Biochemist: Which surface does this nanobody cover on its target, a LysR-family transcriptional regulator from Thomasclavelia, or possibly one domain of it?

The target sequence is MNIRNLEYFIKVVDTNSFTKAAEELFISQSAISQQIKALEDELCFPLMIRNRKGFELTQAGKYLYIEGKNIIANIKEIENHATCISKNNNKELKKPLEYLALNILK

The starting nanobody is QVQLQESGGGLVQAGGSLRLSCAASGTIADINDNGWYRQAPGKERELVAGIGGPGITFYADSVKSRFTISRDNAKNTVYLQMNSLKPEDTAVYYCAAYDTGPDYYSYWGQGTQVTVSS

Structural biologist: It covers a mostly helical face, chiefly the target's stretch from Q59 to K76, where hydrophobic Y63, Y65, I66 and I72 mingle with charged and polar side chains. All three CDRs and some framework residues touch it. Numbering is sequential along each chain, with no antibody scheme. The structures, and every verdict on whether binding rises, falls or holds, are computed rather than measured.

Biochemist: Call the best design so far the template. The first trial puts G53Y and F58W into CDR2. Which binds more tightly, variant or template?

Structural biologist: The template, by prediction. Y53 reaches target D14 and makes a backbone hydrogen bond to Y65. But W58 keeps only target K62 and Y63, dropping Q59, and the binder's Y59 loses its backbone hydrogen bond to Q59. Either substitution could be responsible.

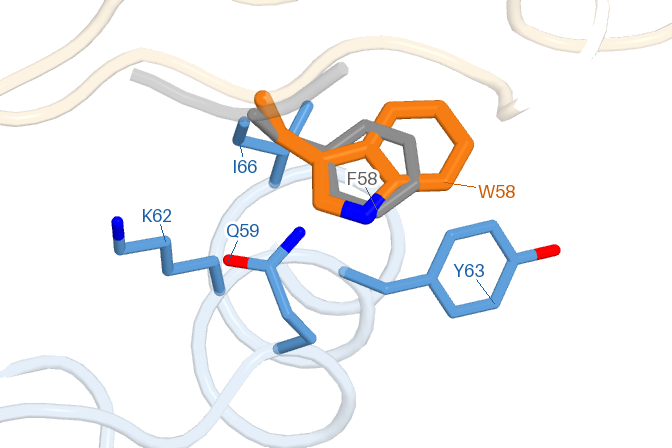
F58W beside target Q59, K62, Y63 and I66, with the old side chain gray, the new one orange and target residues blue. Dashes in these pictures mark polar contacts in a single prediction; a bond that most other predictions lack is treated as absent in the text.

Biochemist: Is binding preserved, improved or reduced by Y98F in CDR3?

Structural biologist: It is predicted to improve, so F98 enters the template. Both rings lie against target K69 and N70, so the contacts don't explain the gain. Perhaps the hydroxyl is costly to bury there.

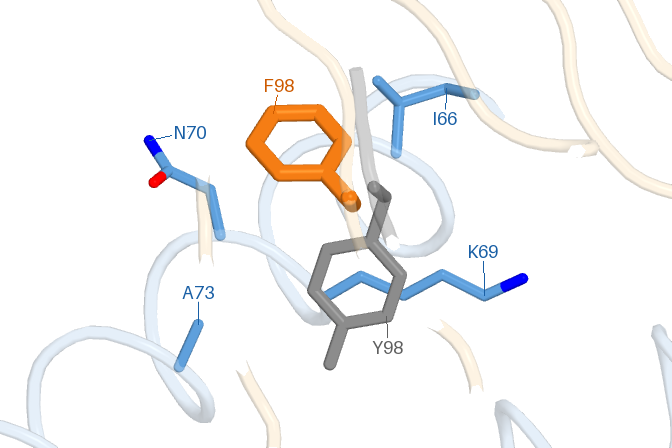
Y98F near target I66, K69, N70 and A73.

Biochemist: Describe how the variant with G50Y, in CDR2, binds.

Structural biologist: More weakly than the template, in the model. Glycine only grazes target I66, whereas tyrosine presses on Y65 and I66 and hydrogen-bonds to K69. Other contacts rearrange, with binder D33 no longer packing on K69, so the ring may be crowding its neighbours.

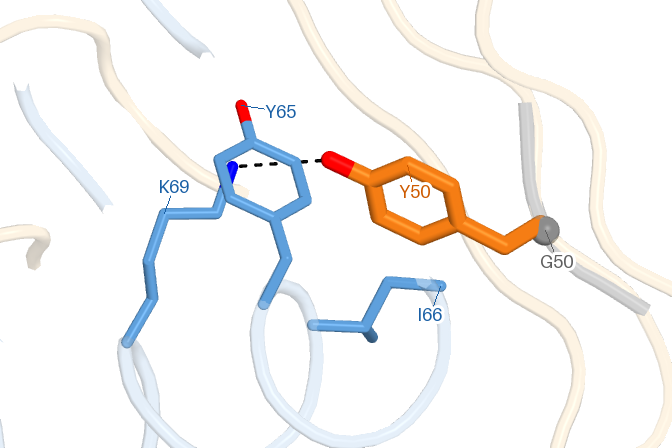
G50Y near target Y65, I66 and K69, with the old binder laid onto the new pose.

Biochemist: Would it bind better or worse with G52F and F58Q, both in CDR2?

Structural biologist: Far worse, apparently, as computed. The pose shifts: F52 meets target Y65, I66 and I104, while Q58 leaves the Q59, K62 and Y63 patch for I66 and L105. Framework Y37 also loses its hold on target E67.

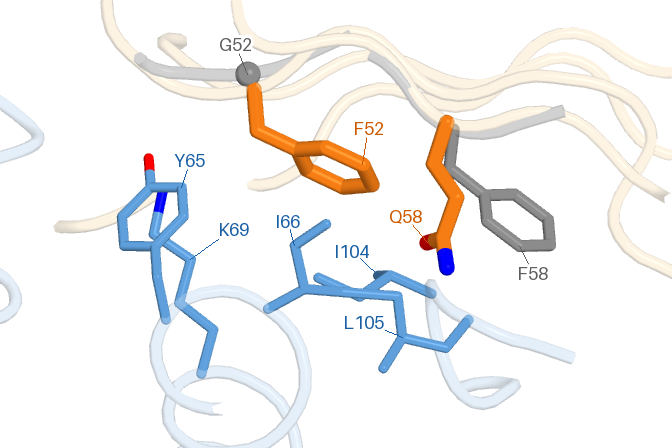
F58Q and G52F near target Y65, I66, K69, I104 and L105, with the old binder laid onto the new pose.

Biochemist: Do Y104Q and S106Y in CDR3 improve binding?

Structural biologist: No, predicted binding declines. The binder's Y104 rests on target I72, A73 and K76, and glutamine retains only K76. Y106 gains packing on target A73 and N103, which may not make up for the lost ring.

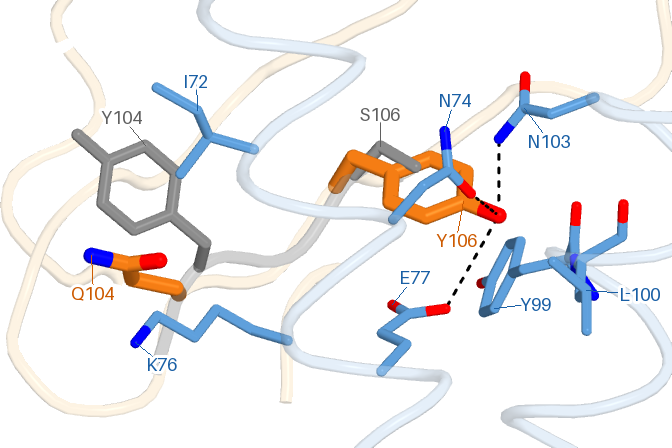
S106Y and Y104Q near target I72, N74, K76, E77 and N103, with the old binder laid onto the new pose.

Biochemist: Compare G52F alone with the template. Which is tighter?

Structural biologist: Neither, they look equivalent in the prediction, and the template stays. Where glycine hardly makes contact, phenylalanine nestles among target V13, L57, K62, Y65 and I66. However, binder D33, P54 and I56 each give up a packing contact, which may cancel the benefit. This points to F58Q as the likely problem in the earlier pair.

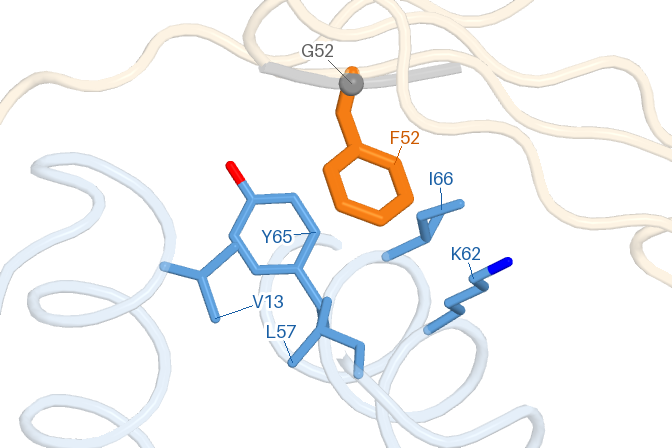
G52F among target V13, L57, K62, Y65 and I66, with the old binder laid onto the new pose.

Biochemist: What happens to binding after Y105W and S106Y in CDR3?

Structural biologist: It is reduced in the model. Position 105 only brushes the target with either ring. Y106 packs on target A73 and N74 and hydrogen-bonds to N74, while binder P54 slips off target D14. The contacts offer no clear explanation, though both weaker pairs in this loop share S106Y.

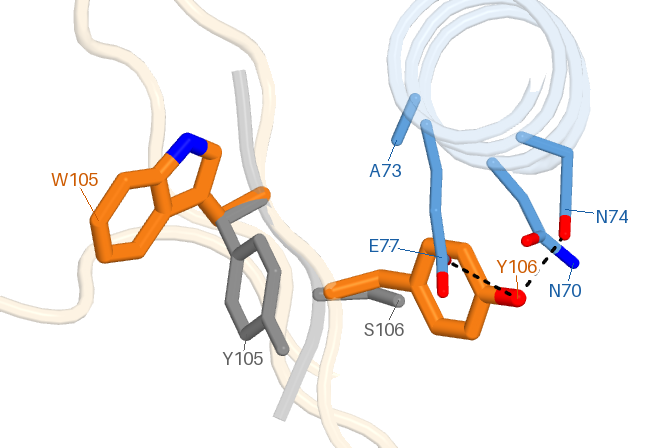
S106Y and Y105W near target N70, A73, N74 and E77.

Biochemist: How does the variant with F58L and Y59H, in CDR2, compare?

Structural biologist: It is expected to bind far more weakly. Leucine keeps target K62 and Y63 and adds I66, but lets go of Q59, and H59 lacks the backbone hydrogen bond to Q59. That end of the site may need a broad ring at 58, though the two effects are entangled.

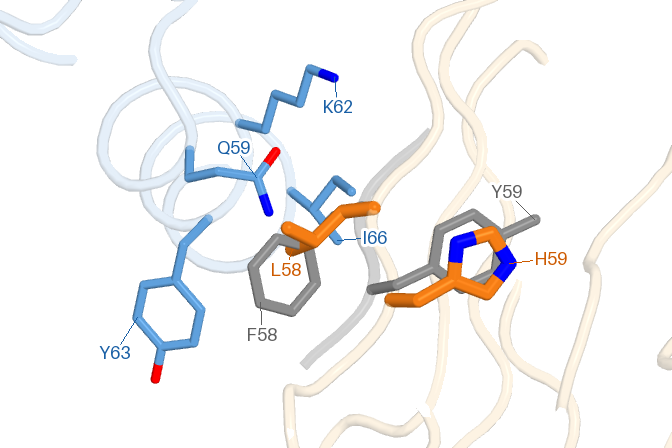
F58L and Y59H beside target Q59, K62, Y63 and I66.

Biochemist: Better or worse with F58W in CDR2 and S106R in CDR3?

Structural biologist: Better, by prediction, and both join the template. Serine scarcely reaches the target, but arginine hydrogen-bonds to N70 and N74, lies over A73 and forms a salt bridge with E77. W58 again covers target K62 and Y63 without Q59. In CDR1, N32 gains hydrogen bonds to target D14 and Y65, and D33 to Y65. Arginine's length and charge look well suited, but this trial cannot divide the credit.

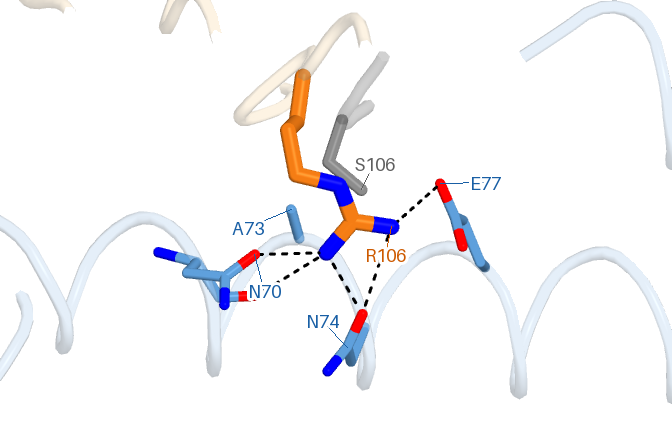
S106R beside target N70, A73, N74 and E77.

Biochemist: Does G55N in CDR2 improve on that template?

Structural biologist: No, computed binding is on a par, so glycine stays. Its backbone hydrogen bond to target K62 disappears and asparagine finds no lasting partner, but binder I56 now packs on K62, perhaps compensating.

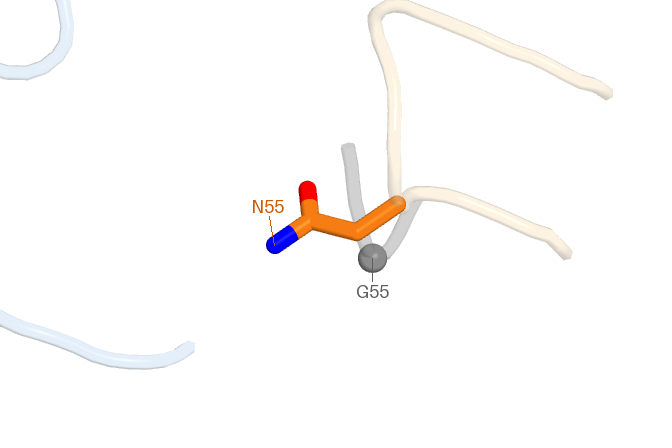
G55N, with no target residue close enough to be drawn.

Biochemist: Which is tighter, the template or its Y104F variant in CDR3?

Structural biologist: The template, according to the model. In it, Y104 spans target E7, I10, K69, I72 and K76. Phenylalanine adds A73 but loses E7 and I10, and CDR1's hydrogen bonds to target D14 and Y65 vanish. The hydroxyl seems to provide useful reach here.

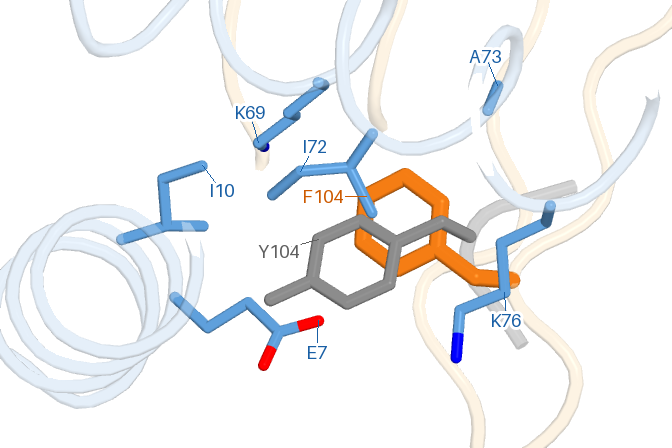
Y104F among target E7, I10, K69, I72, A73 and K76.

Biochemist: Is binding preserved, improved or reduced with W58D in CDR2 and R106T in CDR3?

Structural biologist: Greatly reduced, as predicted, and no reliable pose emerges, so I can't describe new contacts. The pair removes both the ring on target K62 and Y63 and the positive charge facing E77, plausibly two anchors at once.

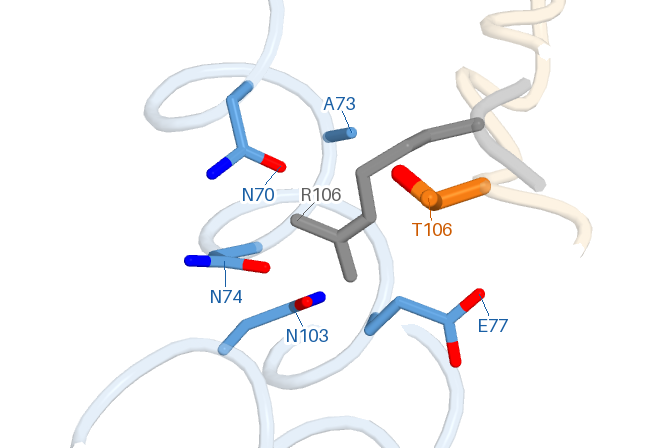
R106T with target N70, A73, N74, E77 and N103.

Biochemist: Describe binding with F98L and Y104L in CDR3.

Structural biologist: Weaker than the template's, in the prediction. The pose moves, L98 keeps target K69 but loses N70, and L104 covers only I72, A73 and K76. Leucine is hydrophobic, but probably too small to stand in for at least one of these rings.

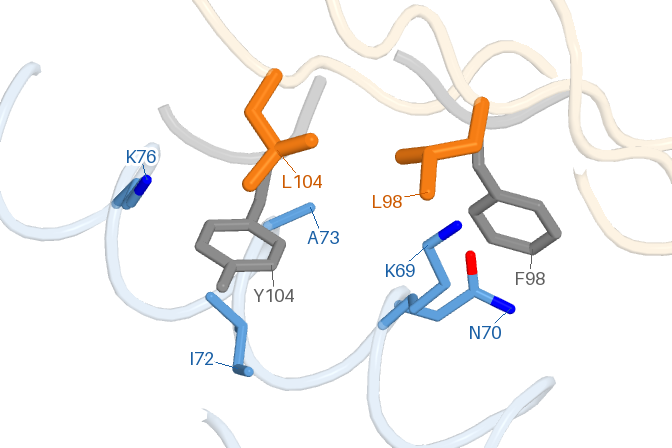
Y104L and F98L near target K69, N70, I72, A73 and K76, with the old binder laid onto the new pose.

Biochemist: Would Y104K and Y105R in CDR3 make it better or worse?

Structural biologist: Worse, the model says. K104 packs only on target I72, and R105 stays marginal, like the tyrosine it replaces. Neither forms a salt bridge, and positive charge is probably a poor match beside target K69 and K76.

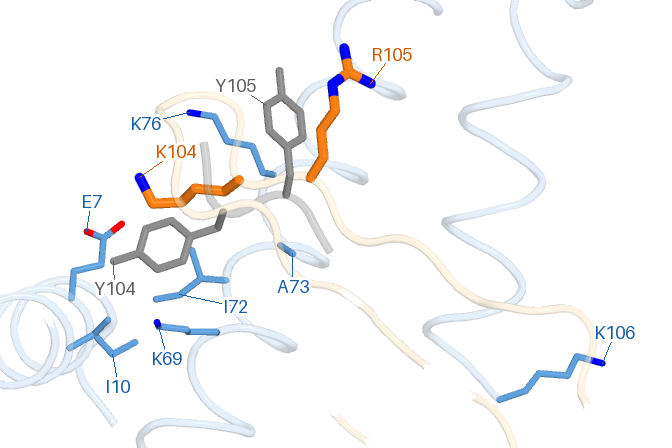
Y104K and Y105R with target E7, I10, K69, I72, A73, K76 and K106.

Biochemist: Do D33E in CDR1 and G50N in CDR2 improve binding?

Structural biologist: No, it is predicted to decline. E33 keeps the salt bridge to target K69 and escapes the like charge of D14, but loses its contacts with Y65. N50 pushes against target I66 and the pose shifts. As with G50Y, there may be too little room at 50, though D33E could contribute.

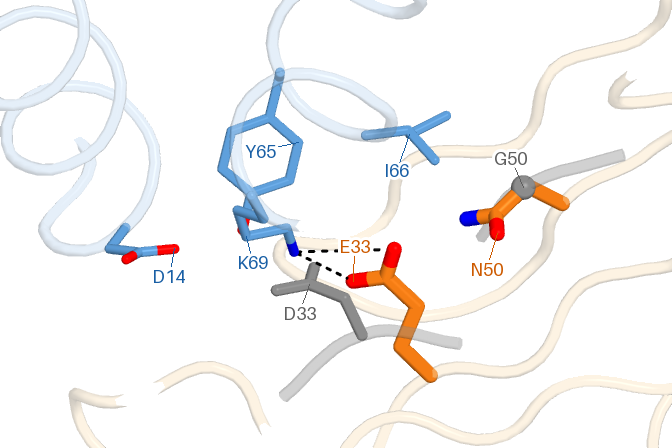
D33E and G50N near target D14, Y65, I66 and K69.

Biochemist: Compare Y104N, in CDR3, with the template. Which wins?

Structural biologist: The template, by a wide computed margin. Asparagine touches only target I72, and CDR1 again loses its hydrogen bonds to D14 and Y65. With this substitution isolated, it appears that a small polar group cannot replace tyrosine's broad surface.

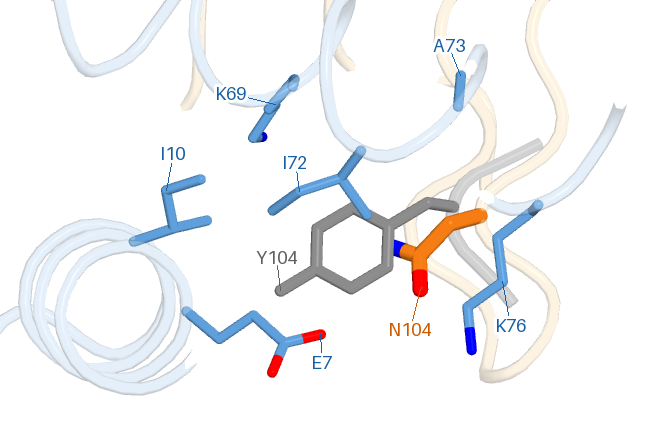
Y104N with target E7, I10, K69, I72, A73 and K76.

Biochemist: What does R106N in CDR3 do to binding?

Structural biologist: It reduces it in the model. Asparagine still hydrogen-bonds to target N70 and N74 and packs on A73, but the bond to N70's backbone and the salt bridge to E77 are gone, as are binder N32's bonds to target D14 and Y65. That supports a role for arginine's reach and charge.

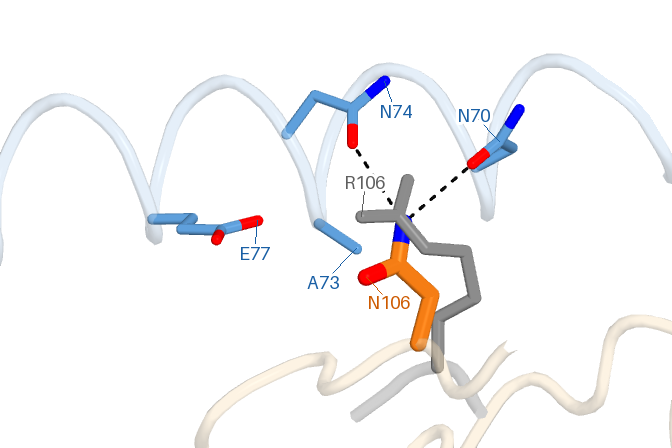
R106N beside target N70, A73, N74 and E77.

Biochemist: How does the variant with D33A in CDR1 and G52F in CDR2 bind?

Structural biologist: More tightly, by prediction, and it becomes the template. Alanine gives up the salt bridge to target K69 and the hydrogen bond to Y65, but removes an acid from beside D14. F52 settles among target V13, L57, K62, Y65 and I66, and binder N32 gains a hydrogen bond to K69. G52F alone is neutral on an earlier template, so the two may cooperate, but no trial isolates D33A.

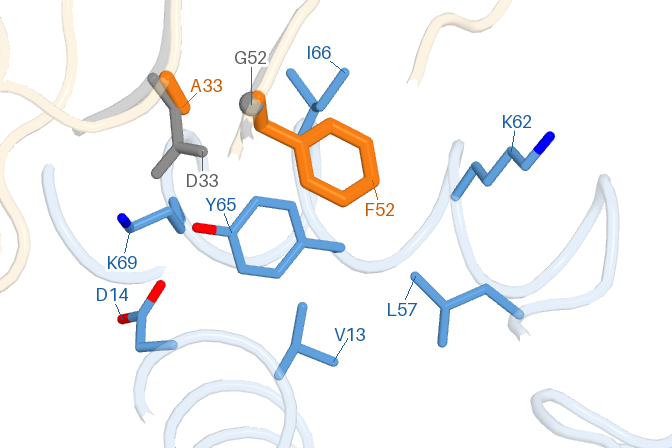
D33A and G52F among target V13, D14, L57, K62, Y65, I66 and K69.

Biochemist: Better or worse after I51P in CDR2?

Structural biologist: Far worse, as modelled. Proline packs on target Y65 and I66, where isoleucine only skims I66, but neighbouring F52 loses target V13 and L57, and binder N32 its bond to Y65. Proline's constrained backbone probably misplaces the ring.

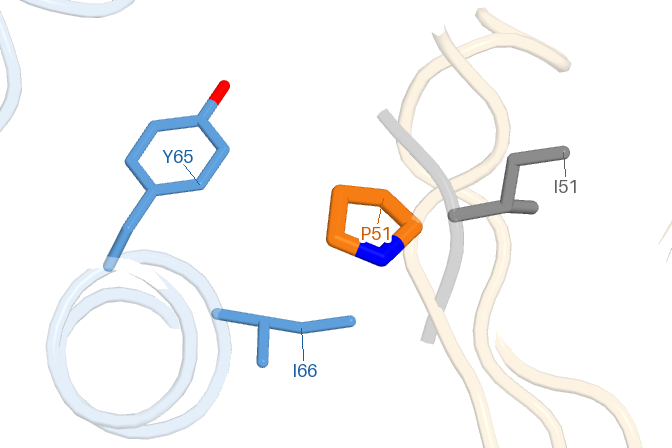
I51P beside target Y65 and I66.

Biochemist: Which design is best overall?

Structural biologist: The one carrying D33A, G52F, F58W, Y98F and S106R. It is predicted to bind far better than the starting nanobody, with a confidently modelled interface.

Its sequence is QVQLQESGGGLVQAGGSLRLSCAASGTIADINANGWYRQAPGKERELVAGIFGPGITWYADSVKSRFTISRDNAKNTVYLQMNSLKPEDTAVYYCAAFDTGPDYYRYWGQGTQVTVSS

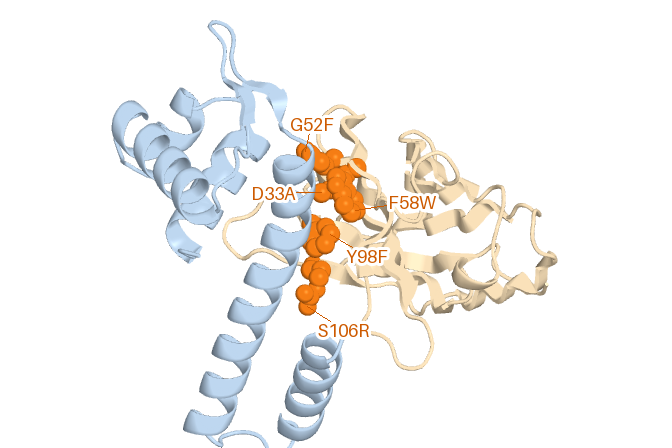
The whole final complex, with the target pale blue, the binder pale orange and side chains that differ from the start as orange spheres.

Biochemist: So what does this target want from a binder?

Structural biologist: The predictions favor aromatic rings spread along the helical face: phenylalanine at 52 against target V13, L57, Y65 and I66, paired with alanine at 33; tryptophan or phenylalanine at 58 over Q59, K62 and Y63; phenylalanine at 98 on K69 and N70; and tyrosine at 104, reaching from I72 and K76 to E7 and I10.

They also favor polar anchors, with the binder's R106 engaging target N70, N74 and E77, and its N32 bonding to D14, Y65 and K69. Framework Y37 and L47 hold the area around target E67.

They argue against replacing the tyrosine at 104, shortening the arginine at 106, adding bulk at 50 or putting proline at 51. Losing the ring at 58 also looks costly, although that evidence comes only from paired substitutions.